Interviewer: The target is a DinB family protein from Robertkochia: MRTSLLSLLLFIMLSMNSFAQETILQDAFLEKWQHSAQYLLELAARIPDDSLNYRPTERQMSVQEQLLHIRANMLWLGNTYFNPEGMEVPDSKSVPANKAELLDMLEESFTVVNTLVAQANTAALAEKVEFFAGPKTRLQIMNLLQDHVTHHRGQLIVYLNLMNIEPPRYSGW

The starting binder is: MTRKERLEKLRARARELIDMFRAGQPLSEDQREELFDIMQELNAAAINGAKVPEDPDLFALYLDVF

A model of the two together, with the target as the first chain:
């Protein structure tokens, strides 16, 4: 009786640990993703409405072009690789009427991508998918979703400094 | 025009835009949007089984524009 109970308890504990590890990658991504959303929105909120067309050089995107590009990329990759159920996603080419609408559109897109990635299980993350740069796992595409936001946020932090605007404290955890 | 011929023209156009940028020419917002759209279309074609060669160099060059 005691041996059978210990075996059952060990099995339950091992099963519980295995279940917890099945979502660790998605959980880590989603926590950082939510922080990235607030970080970018706080950064964008500091830019005056009349400075959305600022660019450091003629060859670089403006502030508004950067934010719309970040949005368009996450909707593209999220919809392409994380939307097997065919949920309707926002139009990646929507043009905001003003800064307040731009920030609302950006926040919406982060929420949509959060929902799409939250549906992926660990087996789906390990699957190789066609990518024009060569086959990638969905995990690699999930990393690219974060990397792309971080990449462009880094550029925008430099824009803020060039405009003499204090960037927000780092919050990309 | 065949699907293959269209995809080849899209790849050529993407490289043309990238070459303009690398030569120092600013791209307009419309030209950047065109380049982004081309990359999405080329990627969708690969997903749908078209014989589009893998092109990590084109992707890296595209990223340099943005």
């Amino acid at each position: 009786m005691r041996t059978s109970l210990l075996s059952l308890l060990l099995f339950i504990m091992l099963s519980m640990n295995s279940f917890a590890q099945e979502t660790i990658l998605q959980d880590a991504f989603l926590e950082k993703w939510q922080h990235s959303a607030q970080y970018l929105l706080e950064l964008a909120a500091r830019i005056p409405d009349d400075s959305l067309n600022y660019r450091p050089t003629e060859r670089q995107m403006s502030v508004q072009e950067q934010l719309l590009h970040i949005r368009a990329n996450m909707l593209w990759l999220g919809n392409t690789y994380f939307n097997p159920e065919g949920m309707e996603v926002p139009d990646s080419k929507s043009v905001p009427a003003n800064k307040a609408e731009l920030l609302d559109m950006l926040e919406e897109s982060f929420t949509v991508v959060n929902t799409l990635v939250a549906q992926a299980n660990t087996a789906a993350l390990a699957e190789k998918v066609e990518f024009f740069a060569g086959p990638k796992t969905r995990l690699q595409i999930m990393n690219l979703l974060q990397d792309h936001v971080t990449h462009h946020r880094g550029q925008l932090i430099v824009y803020l400094n060039l405009m003499n605007i204090e960037p927000p404290r780092y919050s990309g955890w | 025009m065949t699907r293959k011929e269209r995809l080849e023209k899209l790849r050529a156009r993407a490289r043309e835009l990238i070459d303009m940028f690398r030569a120092g020419q600013p791209l307009s917002e419309d030209q950047r949007e065109e380049l982004f759209d081309i990359m999405q279309e080329l990627n969708a074609a690969a997903i749908n089984g078209a014989k589009v060669p893998e092109d990590p160099d084109l992707f890296a060059l595209y990223l340099d524009v943005f």

Designer: Every structure and every effect on binding here is a computed prediction, not a measurement.

Interviewer: What happens to binding if we change the binder's Arg32 to Trp, Glu33 to Lys, Glu54 to Ala and Phe59 to Gln?

Designer: Predicted binding gets far weaker. Originally, Arg32 holds target Arg59 and Met61, Glu33 pairs with target Lys93, and Phe59 lies against the target's Phe131–Ala133 loop; Glu54 has no steady partner. The candidate cannot be placed reliably, and no single substitution can be blamed.

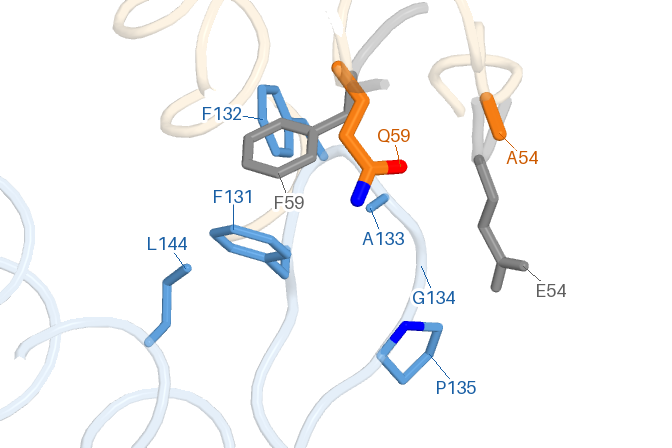
Phe59 to Gln and Glu54 to Ala beside target Phe131–Pro135, with old side chains gray, new ones orange and target residues blue. These views use one predicted model apiece and draw its polar contacts as dashes; the discussion ignores those that don't recur across predictions.

Interviewer: Does Phe21 to His make a weaker or stronger partner?

Designer: Neither, the prediction suggests, so Phe21 stays. Both rings rest against target Arg59, and both residues hydrogen-bond to it. A salt bridge appears between binder Arg32 and target Glu65, without evident benefit.

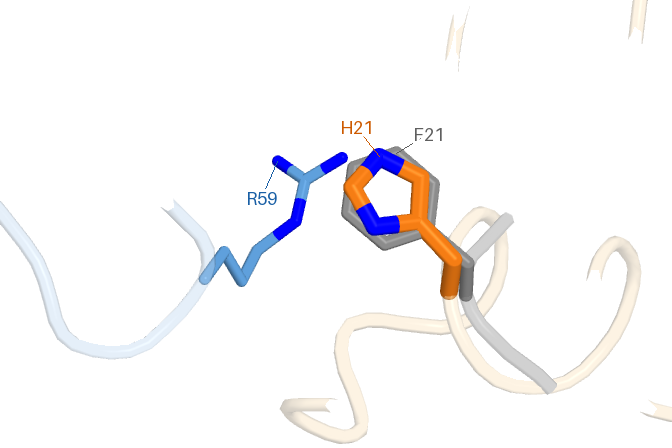
Phe21 to His beside target Arg59.

Interviewer: Glu33 to Arg, Glu54 to Arg, Asp55 to Glu and Leu58 to Tyr: good idea or bad for binding?

Designer: Predicted binding drops. Arg54 reaches target Gly134, but position 33 loses its salt bridge to target Lys93, and positions 55 and 58 let go of target Phe132. Those losses may together outweigh the gain.

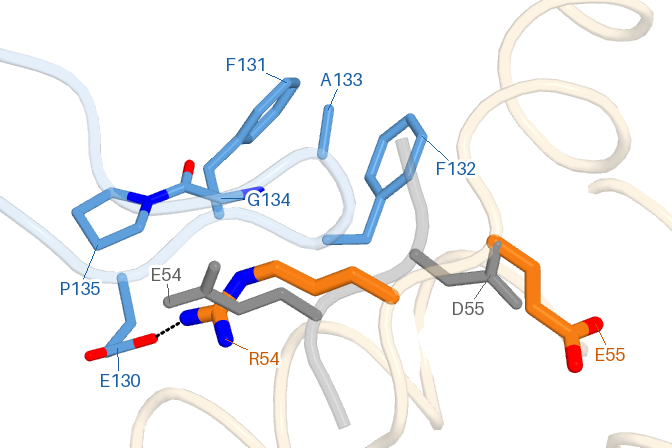
Glu54 to Arg and Asp55 to Glu beside target Glu130–Pro135.

Interviewer: Does Arg32 to Val enhance affinity over the baseline, still our starting design?

Designer: No, predicted affinity is greatly diminished. From the binder's second helix, Arg32 hydrogen-bonds to the backbone of target Arg59 and leans on target Met61. Valine does neither, probably because it is short and its side chain cannot donate a hydrogen bond.

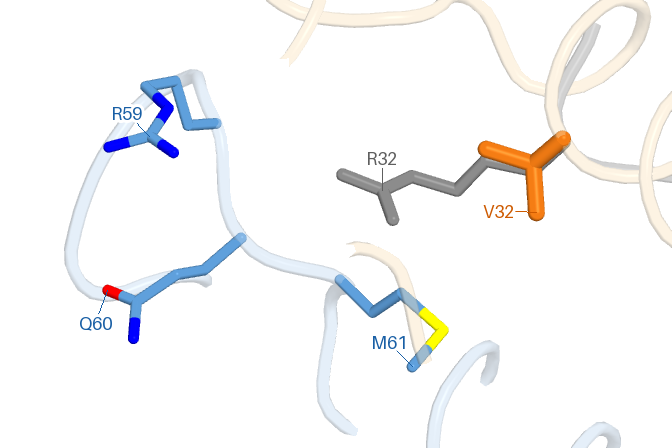
Arg32 to Val beside target Arg59, Gln60 and Met61.

Interviewer: What happens if we go with Glu54 to His?

Designer: Modelled binding improves, and this becomes the baseline. A previously idle loop position now hydrogen-bonds to target Glu130 and nestles against it and neighbouring Gly134 and Pro135. Removing a negative charge near that glutamate plausibly lets the loops meet. Binder Ala46 also gains contact with target Glu130, and binder Asp55 with target Phe132.

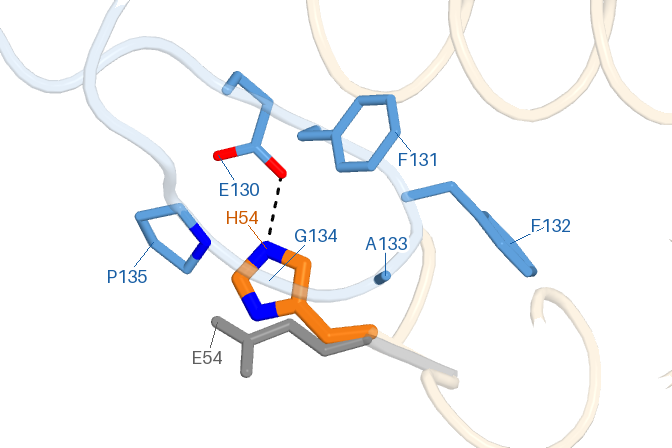
Glu54 to His beside target Glu130–Pro135.

Interviewer: Is the Pro26 to Ala candidate a weaker or stronger partner?

Designer: Apparently neither, as modelled, and Pro26 stays. Either residue in this binder loop touches target Glu58 and Arg59, so proline's ring seems dispensable.

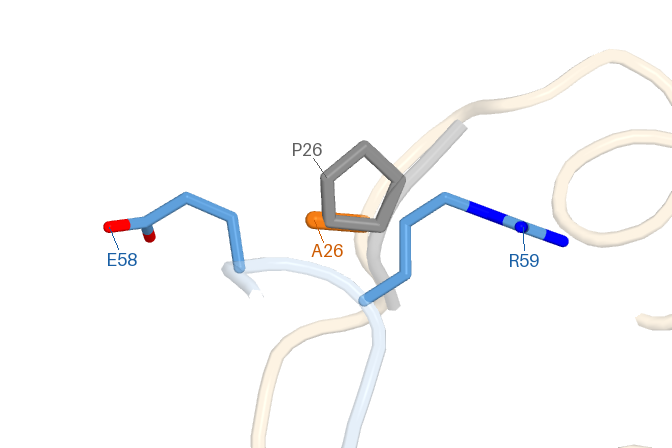
Pro26 to Ala beside target Glu58 and Arg59.

Interviewer: Asn43 to Tyr: good idea or bad?

Designer: Expected binding drops sharply. Asn43, on the second helix, sits against target Trp76 and Phe132 while hydrogen-bonding to the target's Tyr81 and Phe132 backbone. With tyrosine, no dependable arrangement emerges. Its ring is probably too bulky for this snug polar position.

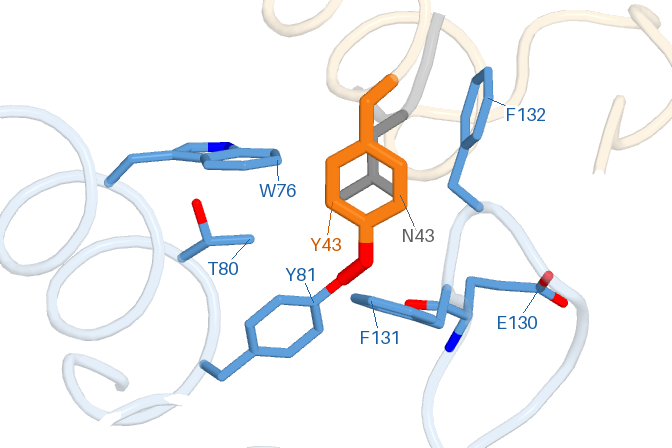
Asn43 to Tyr among target Trp76, Tyr81 and Phe132.

Interviewer: Does Phe59 to Leu show enhanced affinity?

Designer: No, computed affinity is diminished. Phe59, on the third helix, spans target Trp76, Phe131, Phe132 and Ala133. Leucine keeps only Phe132 and Ala133, suggesting that this aromatic patch needs a broad ring as well as hydrophobicity.

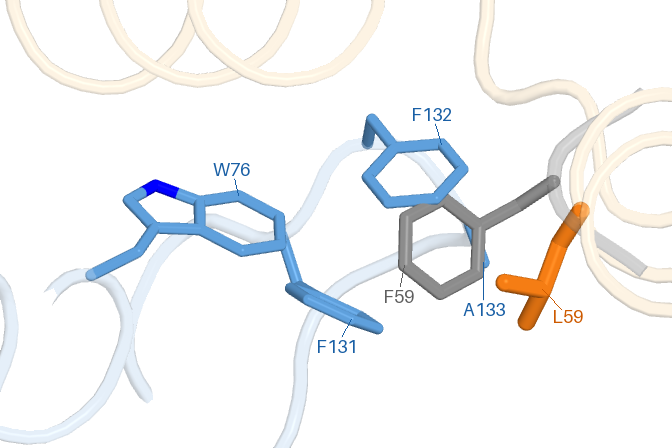
Phe59 to Leu beside target Trp76 and Phe131–Ala133.

Interviewer: What happens with Gln40 to Lys, Ala44 to Glu, Ala46 to Leu and Lys51 to Asn?

Designer: Predicted binding improves, and all four join the baseline. Leu46 keeps alanine's contact with target Glu130 and extends to target Phe131. Lys40 lies on target Trp76 as glutamine did, while positions 44 and 51 still lack steady partners. Leucine's added hydrophobic surface could explain the gain, but it isn't tested alone.

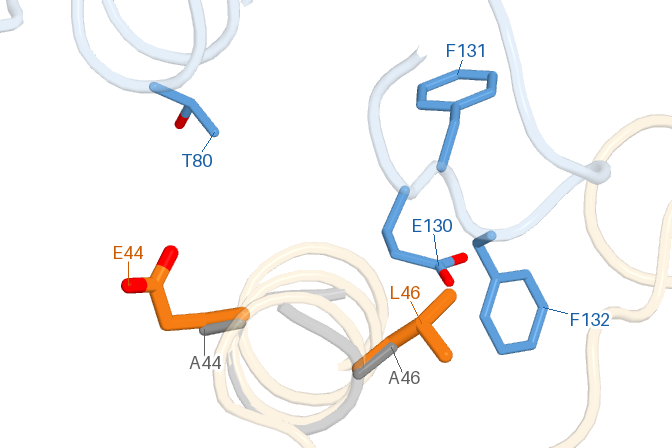
Ala46 to Leu and Ala44 to Glu, with target Thr80 and Glu130–Phe132.

Interviewer: Do Arg11 to Tyr, Phe21 to Ile, Lys40 to Arg and Tyr62 to Val give a weaker or stronger partner?

Designer: Much weaker, by prediction. Tyr11 and Ile21 only graze target Phe132 and Arg59, respectively, where their predecessors sit firmly. Val62 loses a faint touch on target His69 and Trp76. Arg40 gains a hydrogen bond to target Ser92 but approaches the target's likewise positive Lys93. Their individual costs can't be separated.

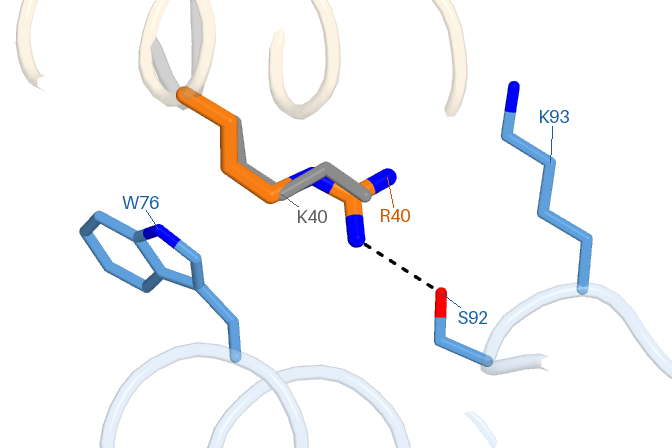
Lys40 to Arg beside target Trp76, Ser92 and Lys93.

Interviewer: Phe21 to Arg, Pro26 to Lys, Arg32 to Leu and Asp55 to Ile: good idea or bad?

Designer: Modelled binding falls steeply. Arg21 and Lys26 bring positive charge near target Arg59 and Arg55, respectively, inviting repulsion. Leu32 loses the hold on target Arg59 and Met61, and Ile55 keeps only its backbone hydrogen bond to target Phe132. Any of these could contribute.

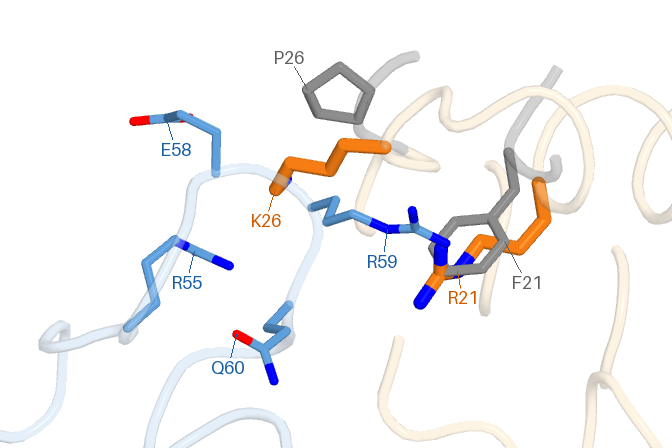
Pro26 to Lys and Phe21 to Arg beside target Arg55, Glu58 and Arg59.

Interviewer: Does Ile47 to Val enhance affinity over the baseline?

Designer: No, predicted affinity is comparable, so Ile47 stays. Both branched side chains meet target Tyr81 from the second helix. Valine also touches target Thr80 and Glu130, to no apparent advantage.

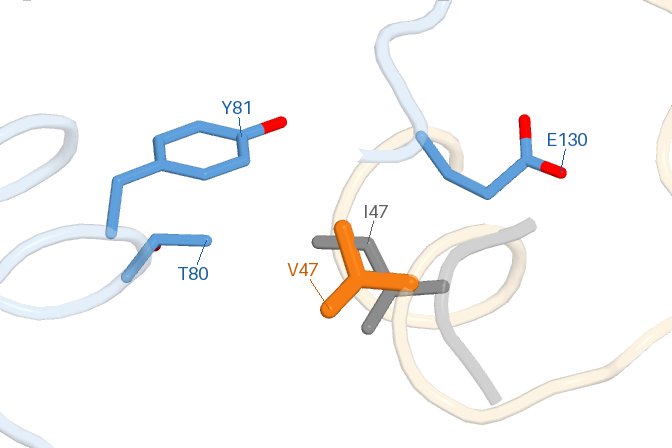
Ile47 to Val beside target Thr80, Tyr81 and Glu130.

Interviewer: What happens if we take His54 to Arg?

Designer: Computed binding gets weaker. Arginine forms a salt bridge with target Glu130 and still touches target Gly134 and Pro135, so its own contacts don't explain the decline. Elsewhere, binder Arg11 and Val52 lose target Phe132, and binder Phe59 loses target Trp76. The longer side chain may unsettle nearby packing.

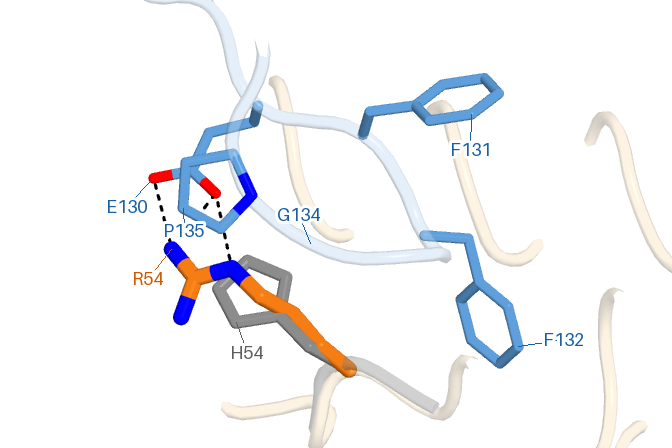
His54 to Arg beside target Glu130, Gly134 and Pro135.

Interviewer: Is the candidate with Asp55 to Ile alone weaker or stronger?

Designer: Far weaker, it appears from the prediction. Both loop residues touch target Phe132 and share a backbone hydrogen bond with it, leaving the size of the drop unexplained. Binder Arg11 and Leu42 lose that ring while binder Leu46 and His54 gain it, so perhaps aspartate helps organize the surrounding surface.

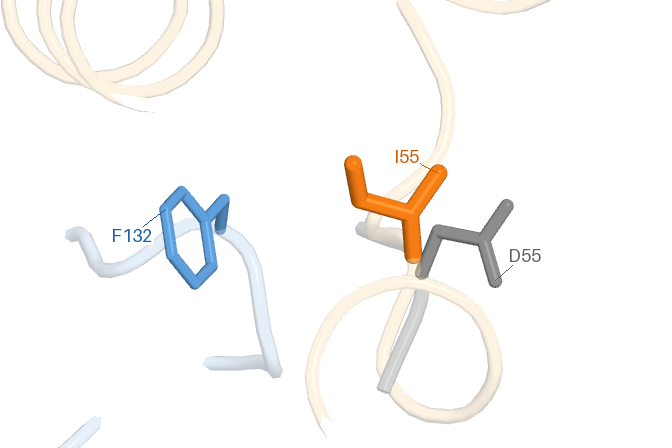
Asp55 to Ile beside target Phe132.

Interviewer: Phe36 to Ala, Leu42 to Tyr, Glu44 to Lys and Leu58 to Met: good idea or bad?

Designer: Expected binding drops a long way. Phe36 covers His69, Ala72, Asn73 and Trp76 on a target helix, and alanine reaches none of them. Positions 42 and 58 lose target Phe132, while 44 stays unengaged. Lost hydrophobic packing is the likely cause, though no substitution is isolated.

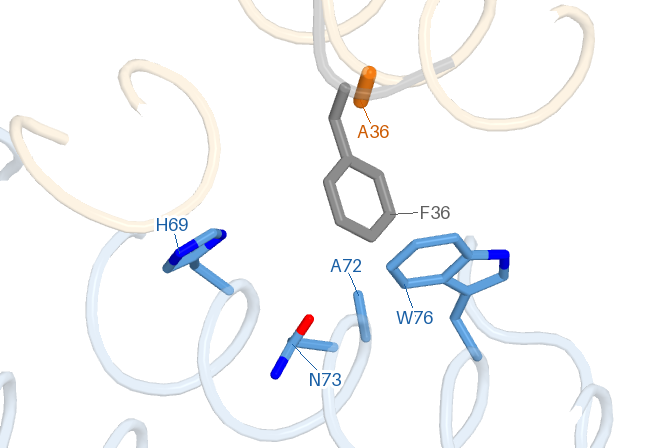
Phe36 to Ala beside target His69, Ala72, Asn73 and Trp76.

Interviewer: Does Phe21 to His enhance affinity on the current baseline?

Designer: No, modelled affinity is again comparable, and Phe21 stays. On the first helix, histidine preserves the packing and backbone hydrogen bond with target Arg59. It adds another hydrogen bond there, which apparently buys little.

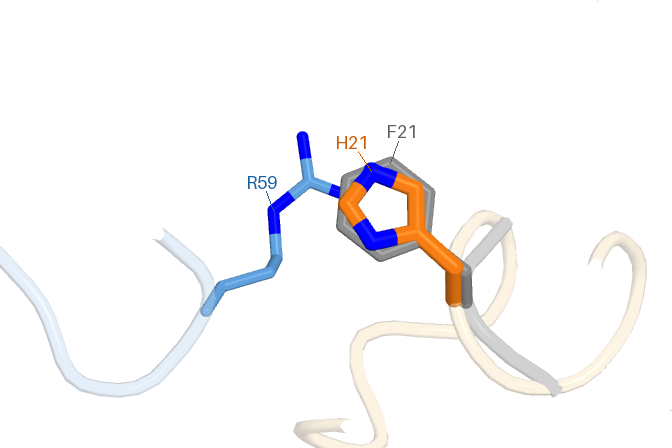
Phe21 to His beside target Arg59.

Interviewer: Which design comes out best overall?

Designer: The one carrying Gln40 to Lys, Ala44 to Glu, Ala46 to Leu, Lys51 to Asn and Glu54 to His. It is predicted to bind far better than the start, with a confidently modelled interface.

Its sequence is: MTRKERLEKLRARARELIDMFRAGQPLSEDQREELFDIMKELNEALINGANVPHDPDLFALYLDVF

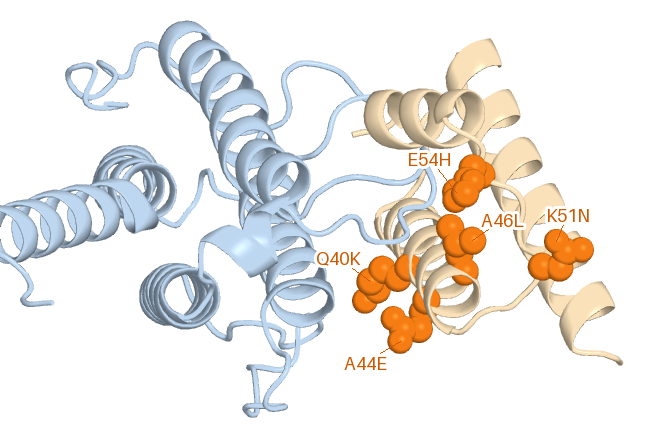
The final complex, with the target pale blue, the binder pale orange and side chains that differ from the start as orange spheres.

Interviewer: What does this target want from a binder?

Designer: The predictions favor hydrophobic cover over the target's Trp76, Phe131 and Phe132, supplied here by the binder's aromatic Phe36 and Phe59, along with Met39, Leu42, Leu46 and Leu58. They also favor well-fitted polar binder residues: a long Arg32 reaching the target's Arg59 backbone, a compact Asn43 between target Tyr81 and Phe132, His54 facing target Glu130, and Asp55 beside target Phe132.

The binder tolerates histidine at 21, alanine at 26 and valine at 47. The predictions argue against shrinking 32 or 59, a bulky ring at 43, arginine in place of His54 and isoleucine at 55. Less certainly, since the evidence comes from combined substitutions, they discourage removing the ring at 36 or adding positive charge near target Arg55, Arg59 and Lys93.